# A minibinder at the surface of thymidylate kinase

An asparagine stands where an arginine-bearing loop of thymidylate kinase turns into a helix. The third and fourth helices of a 68-residue minibinder converge on it, while the first lies against its aromatic neighbours. All structures and outcomes here are computational predictions, not measurements, and real binding may differ.

Target sequence: MIIVVEGISAAGKTTWCRQHASQNLIKESYPEKRPDRHADPIEAARLWTEWNSKRWSDALAMEQATGVAVCDTDPLKLHFSWALWQISEAPEAEWLANLEFAREAIQNRRLGFADRYLFKRIDSQVAQQQRDRDTARPRPNFDLHLQLHSSLTRWYVTIAEVMPGKLVWDLPQTLPPIEMTASPHRYDLTLFDRFIGLLPRAEQRP

Starting binder: SVLEFIAELKEEAEELRDGGYPLGKGDKETIDKLIALTSKVSDPEEAEELVDTEEFSKVFREFLWVKS

Backbone model:
Amino acid sequence: MIIVVEGISAAGKTTWCRQHASQNLIKESYPEKRPDRHADPIEAARLWTEWNSKRWSDALAMEQATGVAVCDTDPLKLHFSWALWQISEAPEAEWLANLEFAREAIQNRRLGFADRYLFKRIDSQVAQQQRDRDTARPRPNFDLHLQLHSSLTRWYVTIAEVMPGKLVWDLPQTLPPIEMTASPHRYDLTLFDRFIGLLPRAEQRP
Amino acid sequence: SVLEFIAELKEEAEELRDGGYPLGKGDKETIDKLIALTSKVSDPEEAEELVDTEEFSKVFREFLWVKS
């Protein structure tokens, strides 16, 4: 079983993974050298896809060895690339390159859908923060953070639409029940294409 | 809250600094700048002042790059 733990806030996510999944944990990790995404978005996308595929391979090895892998941050990482494009913090060329490379990686079983997703939401006060934002002075950087959270939430809501029962809201007190058989959706390229087609499209911005 | 946002951002940056990640020089500089800025904040008023600055805006956007 491969479980993904996600959310915009690092607080509690990494701590939860260490407390509840330390023996099965695939840590978030970063390549040391990265091309400039604005100068060479295609090479940046290629490097990240290769790195993410290594994390997926580690998750498969952990699953084989122990029956379960828990990934701190989705190895697919396509959700974050999409979200940055949605909020105009990354170029469309990088998003489209990431999408193409991820699709190829899924076709070759180098990346895939997890069997379960745990998505940590921002605090129960999100609705109050939205009302305060609407009536208070602009806070561009805090607004950007909230927009990023909204985009990431949309990604996993759409996951739940195409794969019912895969999403668990927030971090439970214990790991979900371990299923010893891999999901049939893990490398389903037709499902992946349908999922991408259901995502909201960003309006083009100059 | 903005104070919670700043506190969580500092915690994330400290994890990246201290967690043994293979990060490049530019990424380490961005992380160090973010920790320096967020470490000055101890109350909601200071958090609101920081979050509006151009310096924070630049460093925060660079930090999103580190994560992606």
């Amino acid at each position: 079983m491969i479980i993904v733990v996600e959310g915009i806030s690092a607080a509690g996510k990494t701590t939860w993974c260490r407390q509840h999944a330390s023996q099965n944990l695939i840590k978030e990790s970063y390549p040391e050298k990265r091309p400039d995404r604005h100068a060479d978005p295609i090479e940046a996308a290629r490097l990240w896809t290769e790195w993410n595929s290594k994390r997926w391979s580690d998750a498969l090895a952990m699953e084989q060895a122990t029956g379960v892998a828990v990934c701190d941050t989705d190895p697919l990482k396509l959700h974050f690339s999409w979200a940055l494009w949605q909020i105009s913090e990354a170029p469309e060329a990088e998003w489209l390159a990431n999408l193409e490379f991820a699709r190829e990686a899924i076709q070759n079983r180098r990346l895939g859908f997890a069997d379960r997703y745990l998505f940590k939401r921002i605090d129960s006060q999100v609705a109050q923060q939205q009302r305060d934002r609407d009536t208070a002075r602009p806070r561009p950087n805090f607004d950007l953070h909230l927009q990023l959270h909204s985009s990431l939430t949309r990604w996993y809501v759409t996951i739940a639409e195409v794969m019912p029962g895969k999403l668990v809201w927030d971090l439970p007190q214990t790991l979900p029940p371990i299923e010893m058989t891999a999901s049939p959706h893990r490398y389903d390229l037709t499902l992946f294409d349908r999922f991408i087609g259901l995502l909201p499209r960003a309006e083009q911005r100059p | 809250s903005v104070l919670e946002f700043i506190a969580e951002l500092k915690e994330e940056a400290e994890e990246l600094r201290d967690g043994g990640y293979p990060l490049g020089k530019g990424d380490k500089e961005t992380i160090d700048k973010l920790i320096a800025l967020t470490s000055k904040v101890s109350d909601p008023e200071e958090a609101e002042e920081l979050v509006d600055t151009e310096e924070f805006s630049k460093v925060f956007r660079e930090f999103l790059w580190v994560k992606s």

Every substitution is made in the binder, and each step is compared with the parent sequence, the best design so far.

## Step 1: E12D/W65H

E12 in binder helix 1 rests against target A10, and W65 in helix 4 against target R37. Set against the parent sequence, E12D/W65H is predicted to bind better, and both substitutions are kept.

D12 hydrogen-bonds to the target backbone at A10 and A11, while H65 adds a hydrogen bond to target R37. Either may help by supplementing simple contact with directional bonding.

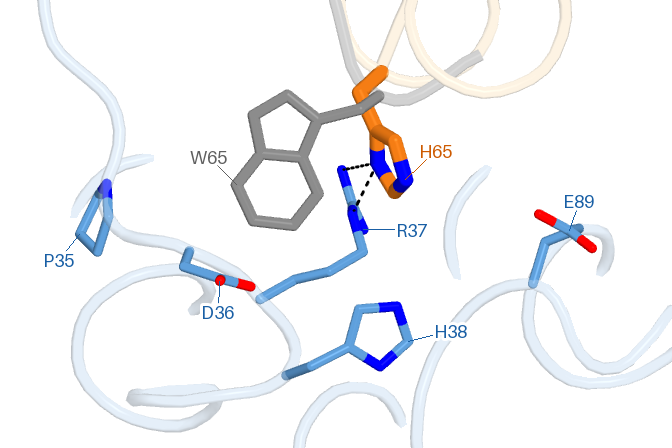
W65H beside target R37 and E89, with the old side chain gray, the new one orange and target residues blue. These views use one predicted model apiece and draw its polar contacts as dashes; the text goes by what most predictions agree on, which may be fewer bonds.

## Step 2: S1N/D27E

The binder's terminal S1 grazes target F142, and D27 in helix 2 forms a salt bridge with target R34. S1N/D27E preserves predicted binding and is not adopted. E27 retains the bridge, which apparently tolerates either length of acid.

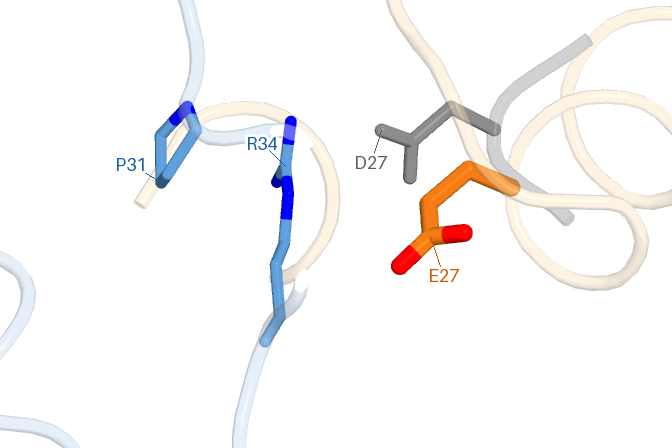
D27E near target P31 and R34.

## Step 3: E48N/L64R

E48 in binder helix 3 pairs with target R139, while L64 in helix 4 lightly meets a patch including target L84, L144 and L148. E48N/L64R hurts predicted binding severely and is discarded.

The complex cannot be modelled with confidence, so contacts offer no explanation. Placing a charge among leucines may be costly, as may removing the acid.

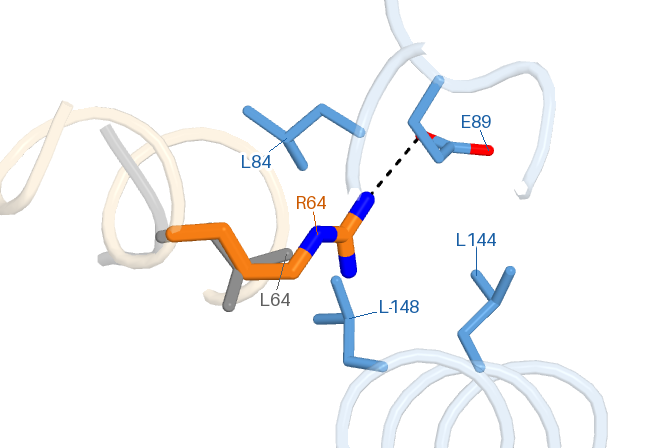
L64R with target L84, E89, L144 and L148.

## Step 4: F5V/T53S

F5 in binder helix 1 lies against target N141, F142 and H145; the binder's loop residue T53 skims N141. After F5V/T53S, the binder is expected to show a large loss in affinity, so the parent sequence stands.

V5 still reaches target F142 and H145 but loses N141. Valine probably fills this aromatic corner less well than a ring, although T53S may contribute.

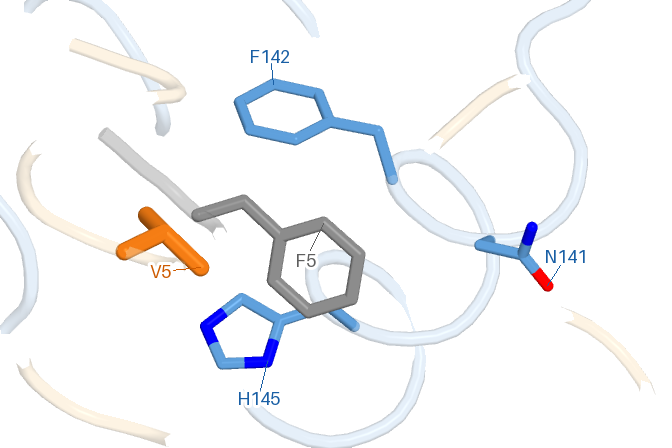
F5V beside target N141, F142 and H145.

## Step 5: V2T/D12V

In binder helix 1, V2 contacts target R139 and F142, and D12 bonds to the target backbone. With V2T/D12V, the modelled association seems to deteriorate sharply, and the pair is dropped.

T2 retains little contact, and V12 has no side-chain oxygen to accept hydrogen bonds from target A10 and A11. Both losses could matter.

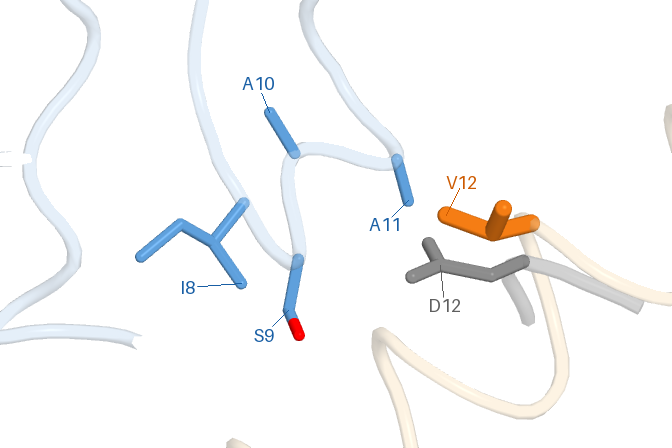
D12V beside target S9, A10 and A11.

## Step 6: E8L/P22I

E8 in binder helix 1 brushes target S9, I122 and H145, and P22 in the following loop brushes target Y30 and E32. In predicted binding, E8L/P22I is indistinguishable from the parent sequence, which stays. Both new side chains remain peripheral, presumably burying little hydrophobic surface.

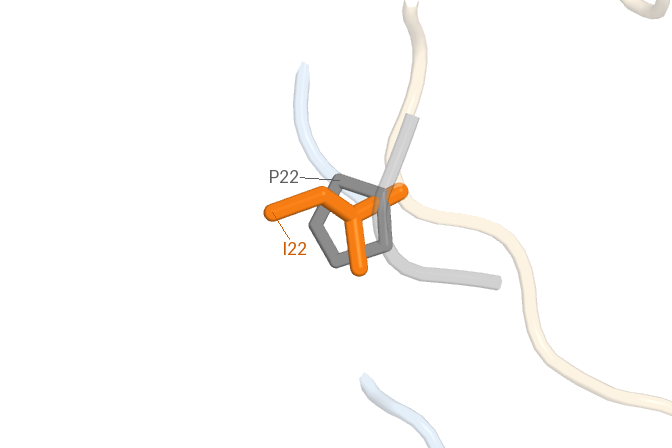
P22I, with no target residue close enough to draw.

## Step 7: D27E/H65Y

Binder D27 pairs with target R34, and binder H65 hydrogen-bonds to target R37. Introduced into the parent sequence, D27E/H65Y preserves computed binding and is not retained.

The salt bridge survives. Y65 leans on target R37 but bonds to the backbone of target E89 instead, possibly an even exchange.

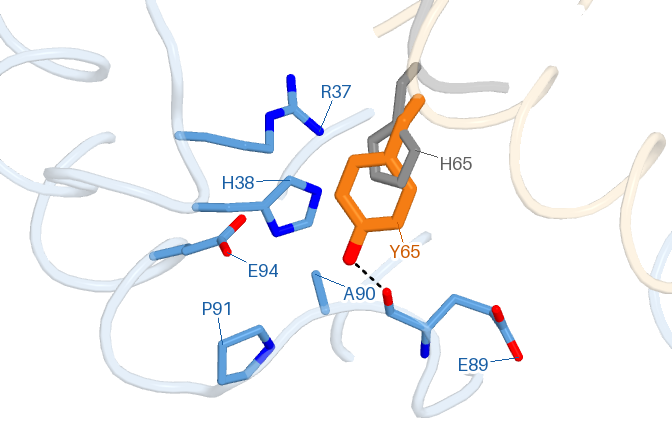
H65Y near target R37, H38 and E89.

## Step 8: P22N/K67I

Binder P22 lies at the fringe, near target Y30. K67 in binder helix 4 touches target F80 and bonds to the backbone of target I8. P22N/K67I helps predicted binding and is carried forward.

N22 remains marginal, while I67 keeps the F80 contact without the I8 bond. Elsewhere, binder E8 and G19 gain hydrogen bonds to target H145 and K27, respectively. An uncharged side chain may suit the phenylalanine better, though neither substitution is tested alone.

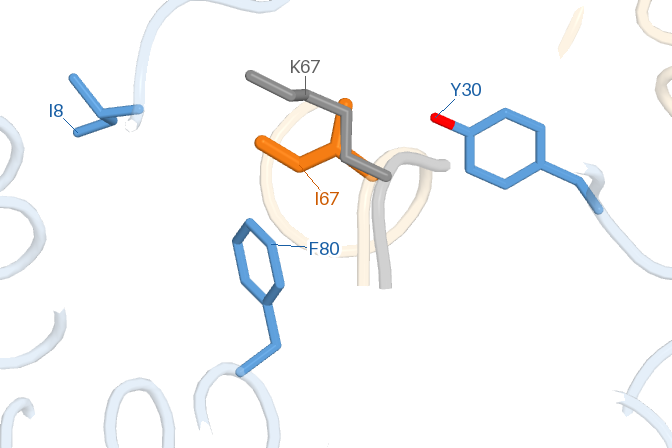
K67I among target I8, Y30 and F80.

## Step 9: Y21H/S57Y

The binder's loop residue Y21 covers target K27, E28 and Y30, and S57 in helix 4 hydrogen-bonds to target N141. After Y21H/S57Y, a steep loss in affinity is predicted, and neither is kept.

H21 holds only target Y30, while Y57 presses against target P140 and N141 without the bond. Reduced loop contact and lost polar pairing are both plausible causes.

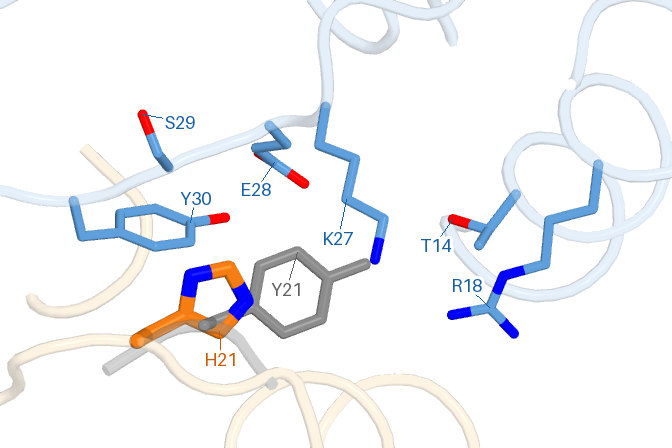
Y21H with target K27, E28 and Y30.

## Step 10: L23V/S68E

The binder's loop residue L23 touches target Y30; its terminal S68 bonds to target R37 and contacts F80 and L84. With L23V/S68E, the predicted association seems to weaken, and the parent sequence stays.

E68 gains a salt bridge to target R37 but approaches target E94, where repulsion may outweigh the gain. V23 keeps its contact with Y30, but binder Y21 loses its own, another possible cost.

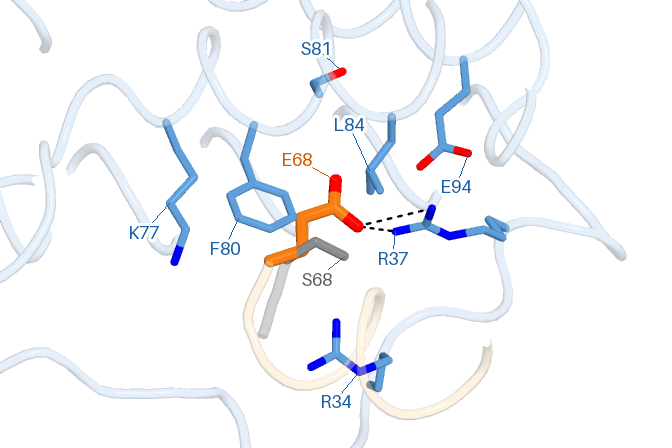
S68E among target R37, F80, L84 and E94.

## Step 11: S1A/E48G

Binder S1 grazes target V126 and F142, and binder E48 bridges target R137 and R139. Compared with the parent sequence, S1A/E48G is computed to bind about equally and is not adopted.

A1 settles against target F142, while G48 forfeits both bridges. These may be worth little, or the alanine may compensate.

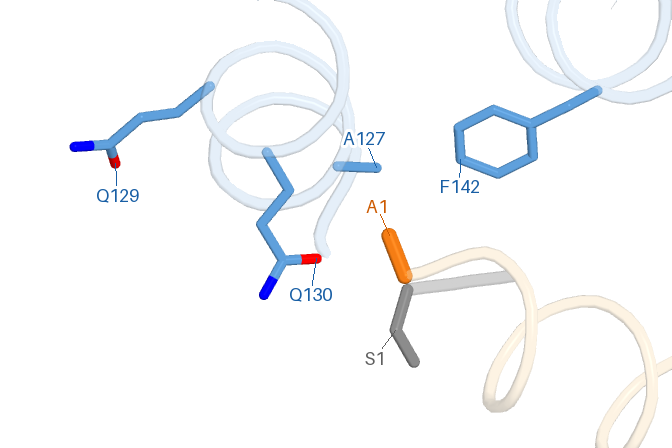
S1A near target Q129, Q130 and F142.

## Step 12: D12L/D52S

Binder D12 hydrogen-bonds to target S9, A10 and A11, and D52 in helix 3 pairs with target R137. D12L/D52S greatly loosens modelled binding and is rejected.

All those polar links disappear. As with valine at position 12, a hydrocarbon probably leaves the target's backbone amides unsatisfied, though the lost salt bridge may also count.

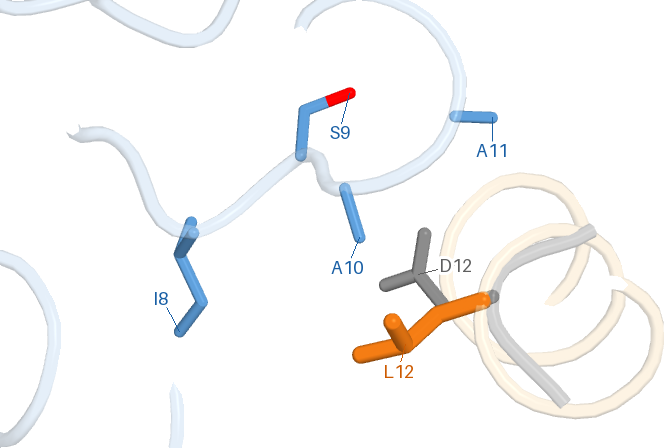
D12L beside target S9, A10 and A11.

## Step 13: Y21H/G24Y

In the binder's loop, Y21 spans target K27, E28 and Y30, while G24 scarcely reaches target E32. Y21H/G24Y hurts predicted binding and is set aside.

Y24 gains packing and hydrogen bonds to the backbone of target K33 and R34, yet binder H21 and G19 lose hold of target K27. That loss accompanies both histidine variants, suggesting that tyrosine seats the loop better.

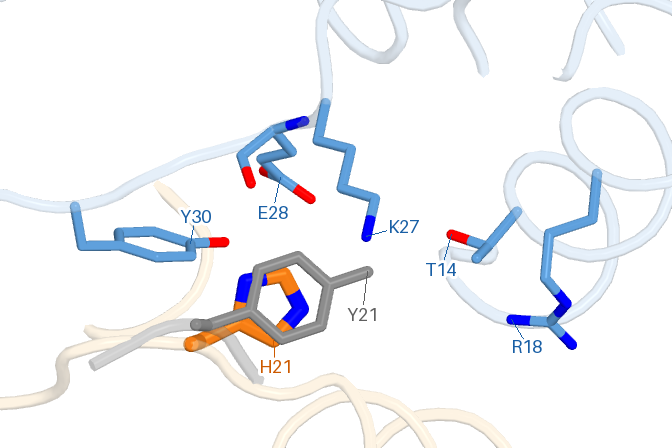
Y21H near target T14, K27, E28 and Y30.

## Step 14: V51D/F60Y

V51 in binder helix 3 bonds through its backbone to target N141, and F60 in helix 4 contacts target N141, L144 and H145. After V51D/F60Y, the binder shows a large predicted gain in affinity and becomes the parent sequence.

D51 adds packing and hydrogen bonds to the backbone of target N141 and F142, while Y60 keeps N141 and L144. The aspartate probably caps the target helix, whose first amides lack partners within it, although the tyrosine's share cannot be separated.

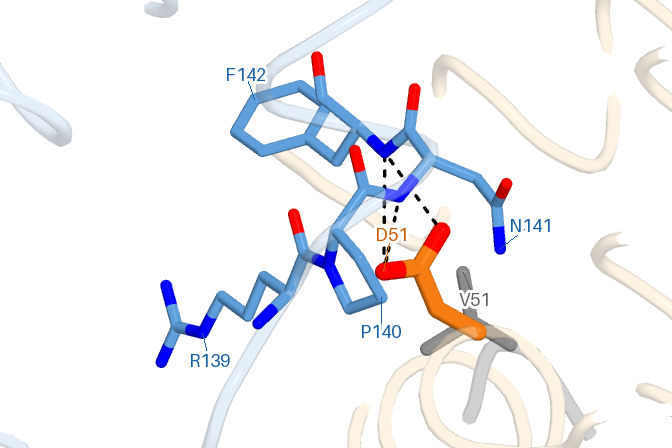
V51D against target R139, P140, N141 and F142.

## Step 15: F5R/E15V

In binder helix 1, F5 contacts target N141, F142 and H145, while E15 touches target T14 and pairs with R18. With F5R/E15V, the computed association seems to deteriorate greatly, and both are discarded.

R5 keeps the same neighbours, but V15 loses the salt bridge and binder D51 loses its bond to the backbone of target N141. Arginine may replace the ring poorly and disturb the nearby cap.

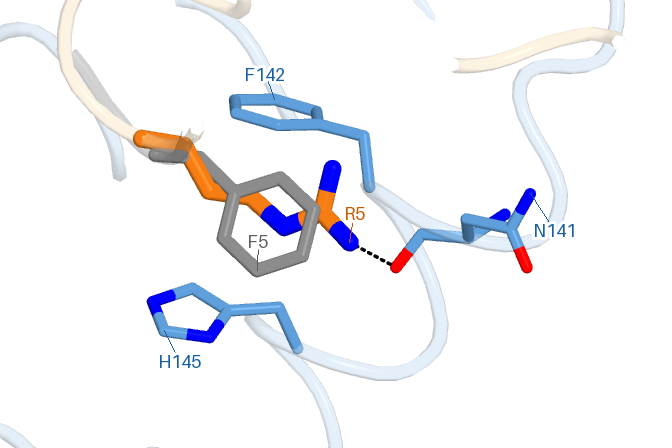
F5R beside target N141, F142 and H145.

## Step 16: E48D/D52A

In binder helix 3, E48 now only skims target R137, and D52 rests on target P138. E48D/D52A matches the parent sequence in predicted binding and is not kept. D48 pairs with target R139 while A52 loses packing, suggesting minor or offsetting contributions.

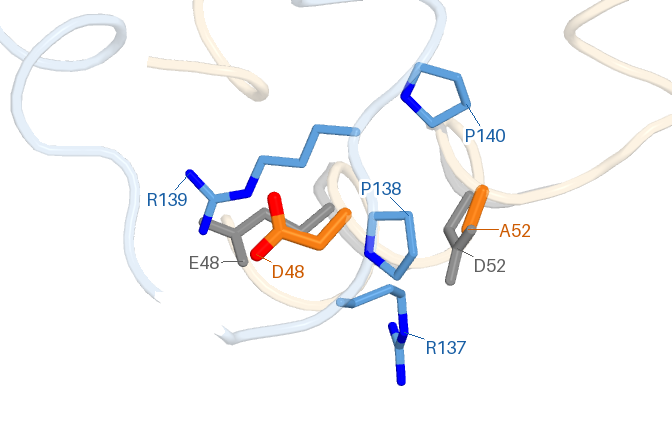
D52A and E48D along target R137, P138, R139 and P140.

## Step 17: E8Q/E15M

Binder E8 hydrogen-bonds to target H145, and binder E15 pairs with target R18. E8Q/E15M preserves expected binding, leaving the parent sequence in place.

Q8 bonds to target S9 instead, and M15 lies across target A10, A11 and T14. The new packing may offset the missing salt bridge.

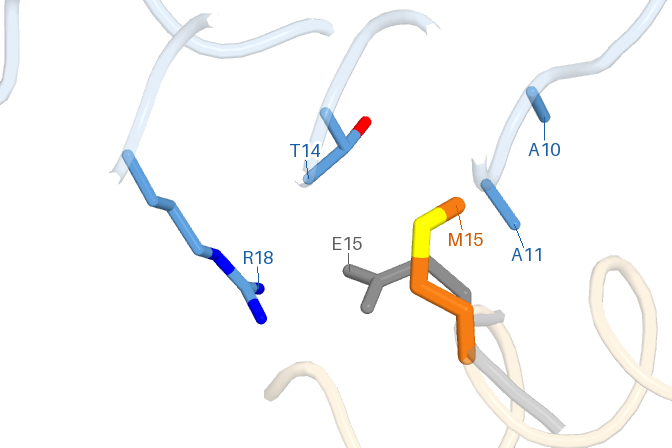
E15M with target A10, A11, T14 and R18.

## What the target asks of a binder

The best design comes from step 14 and carries E12D/P22N/V51D/F60Y/W65H/K67I. It is predicted to bind far better than the starting binder, with a confidently modelled interface.

Final binder: SVLEFIAELKEDAEELRDGGYNLGKGDKETIDKLIALTSKVSDPEEAEELDDTEEFSKVYREFLHVIS

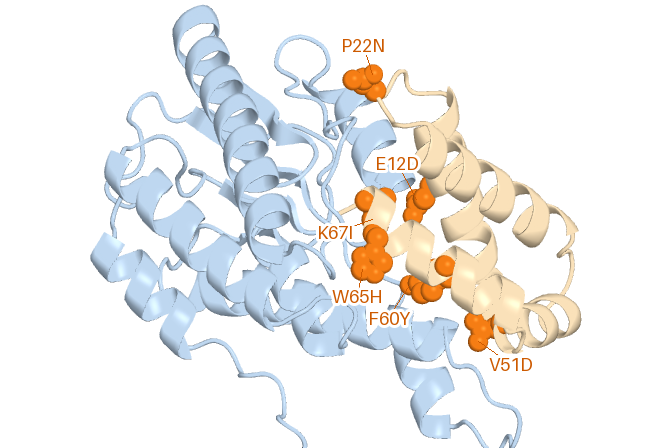
The final complex, with the target pale blue, the binder pale orange and side chains that differ from the start as orange spheres.

Because substitutions come in pairs, individual preferences remain inferences. The predictions favor short acids facing the target's backbone amides: binder D12 at target A10 and A11, and binder D51 at target N141 and F142. They also favor aromatic rings, with binder F5 against target F142 and H145, Y21 across target K27, E28 and Y30, and Y60 beside target L144. Elsewhere in binder helix 4, they suit a small hydrogen-bonding residue at 57, histidine or tyrosine at 65, and isoleucine at 67.

Either acid serves at binder position 27, and positions 1, 8, 15, 22, 48 and 52 tolerate some change. The predictions disfavor variants with hydrophobic residues at 12, valine or arginine at 5, histidine at 21, bulk at 57, arginine at 64, or an acid at 68 near target E94.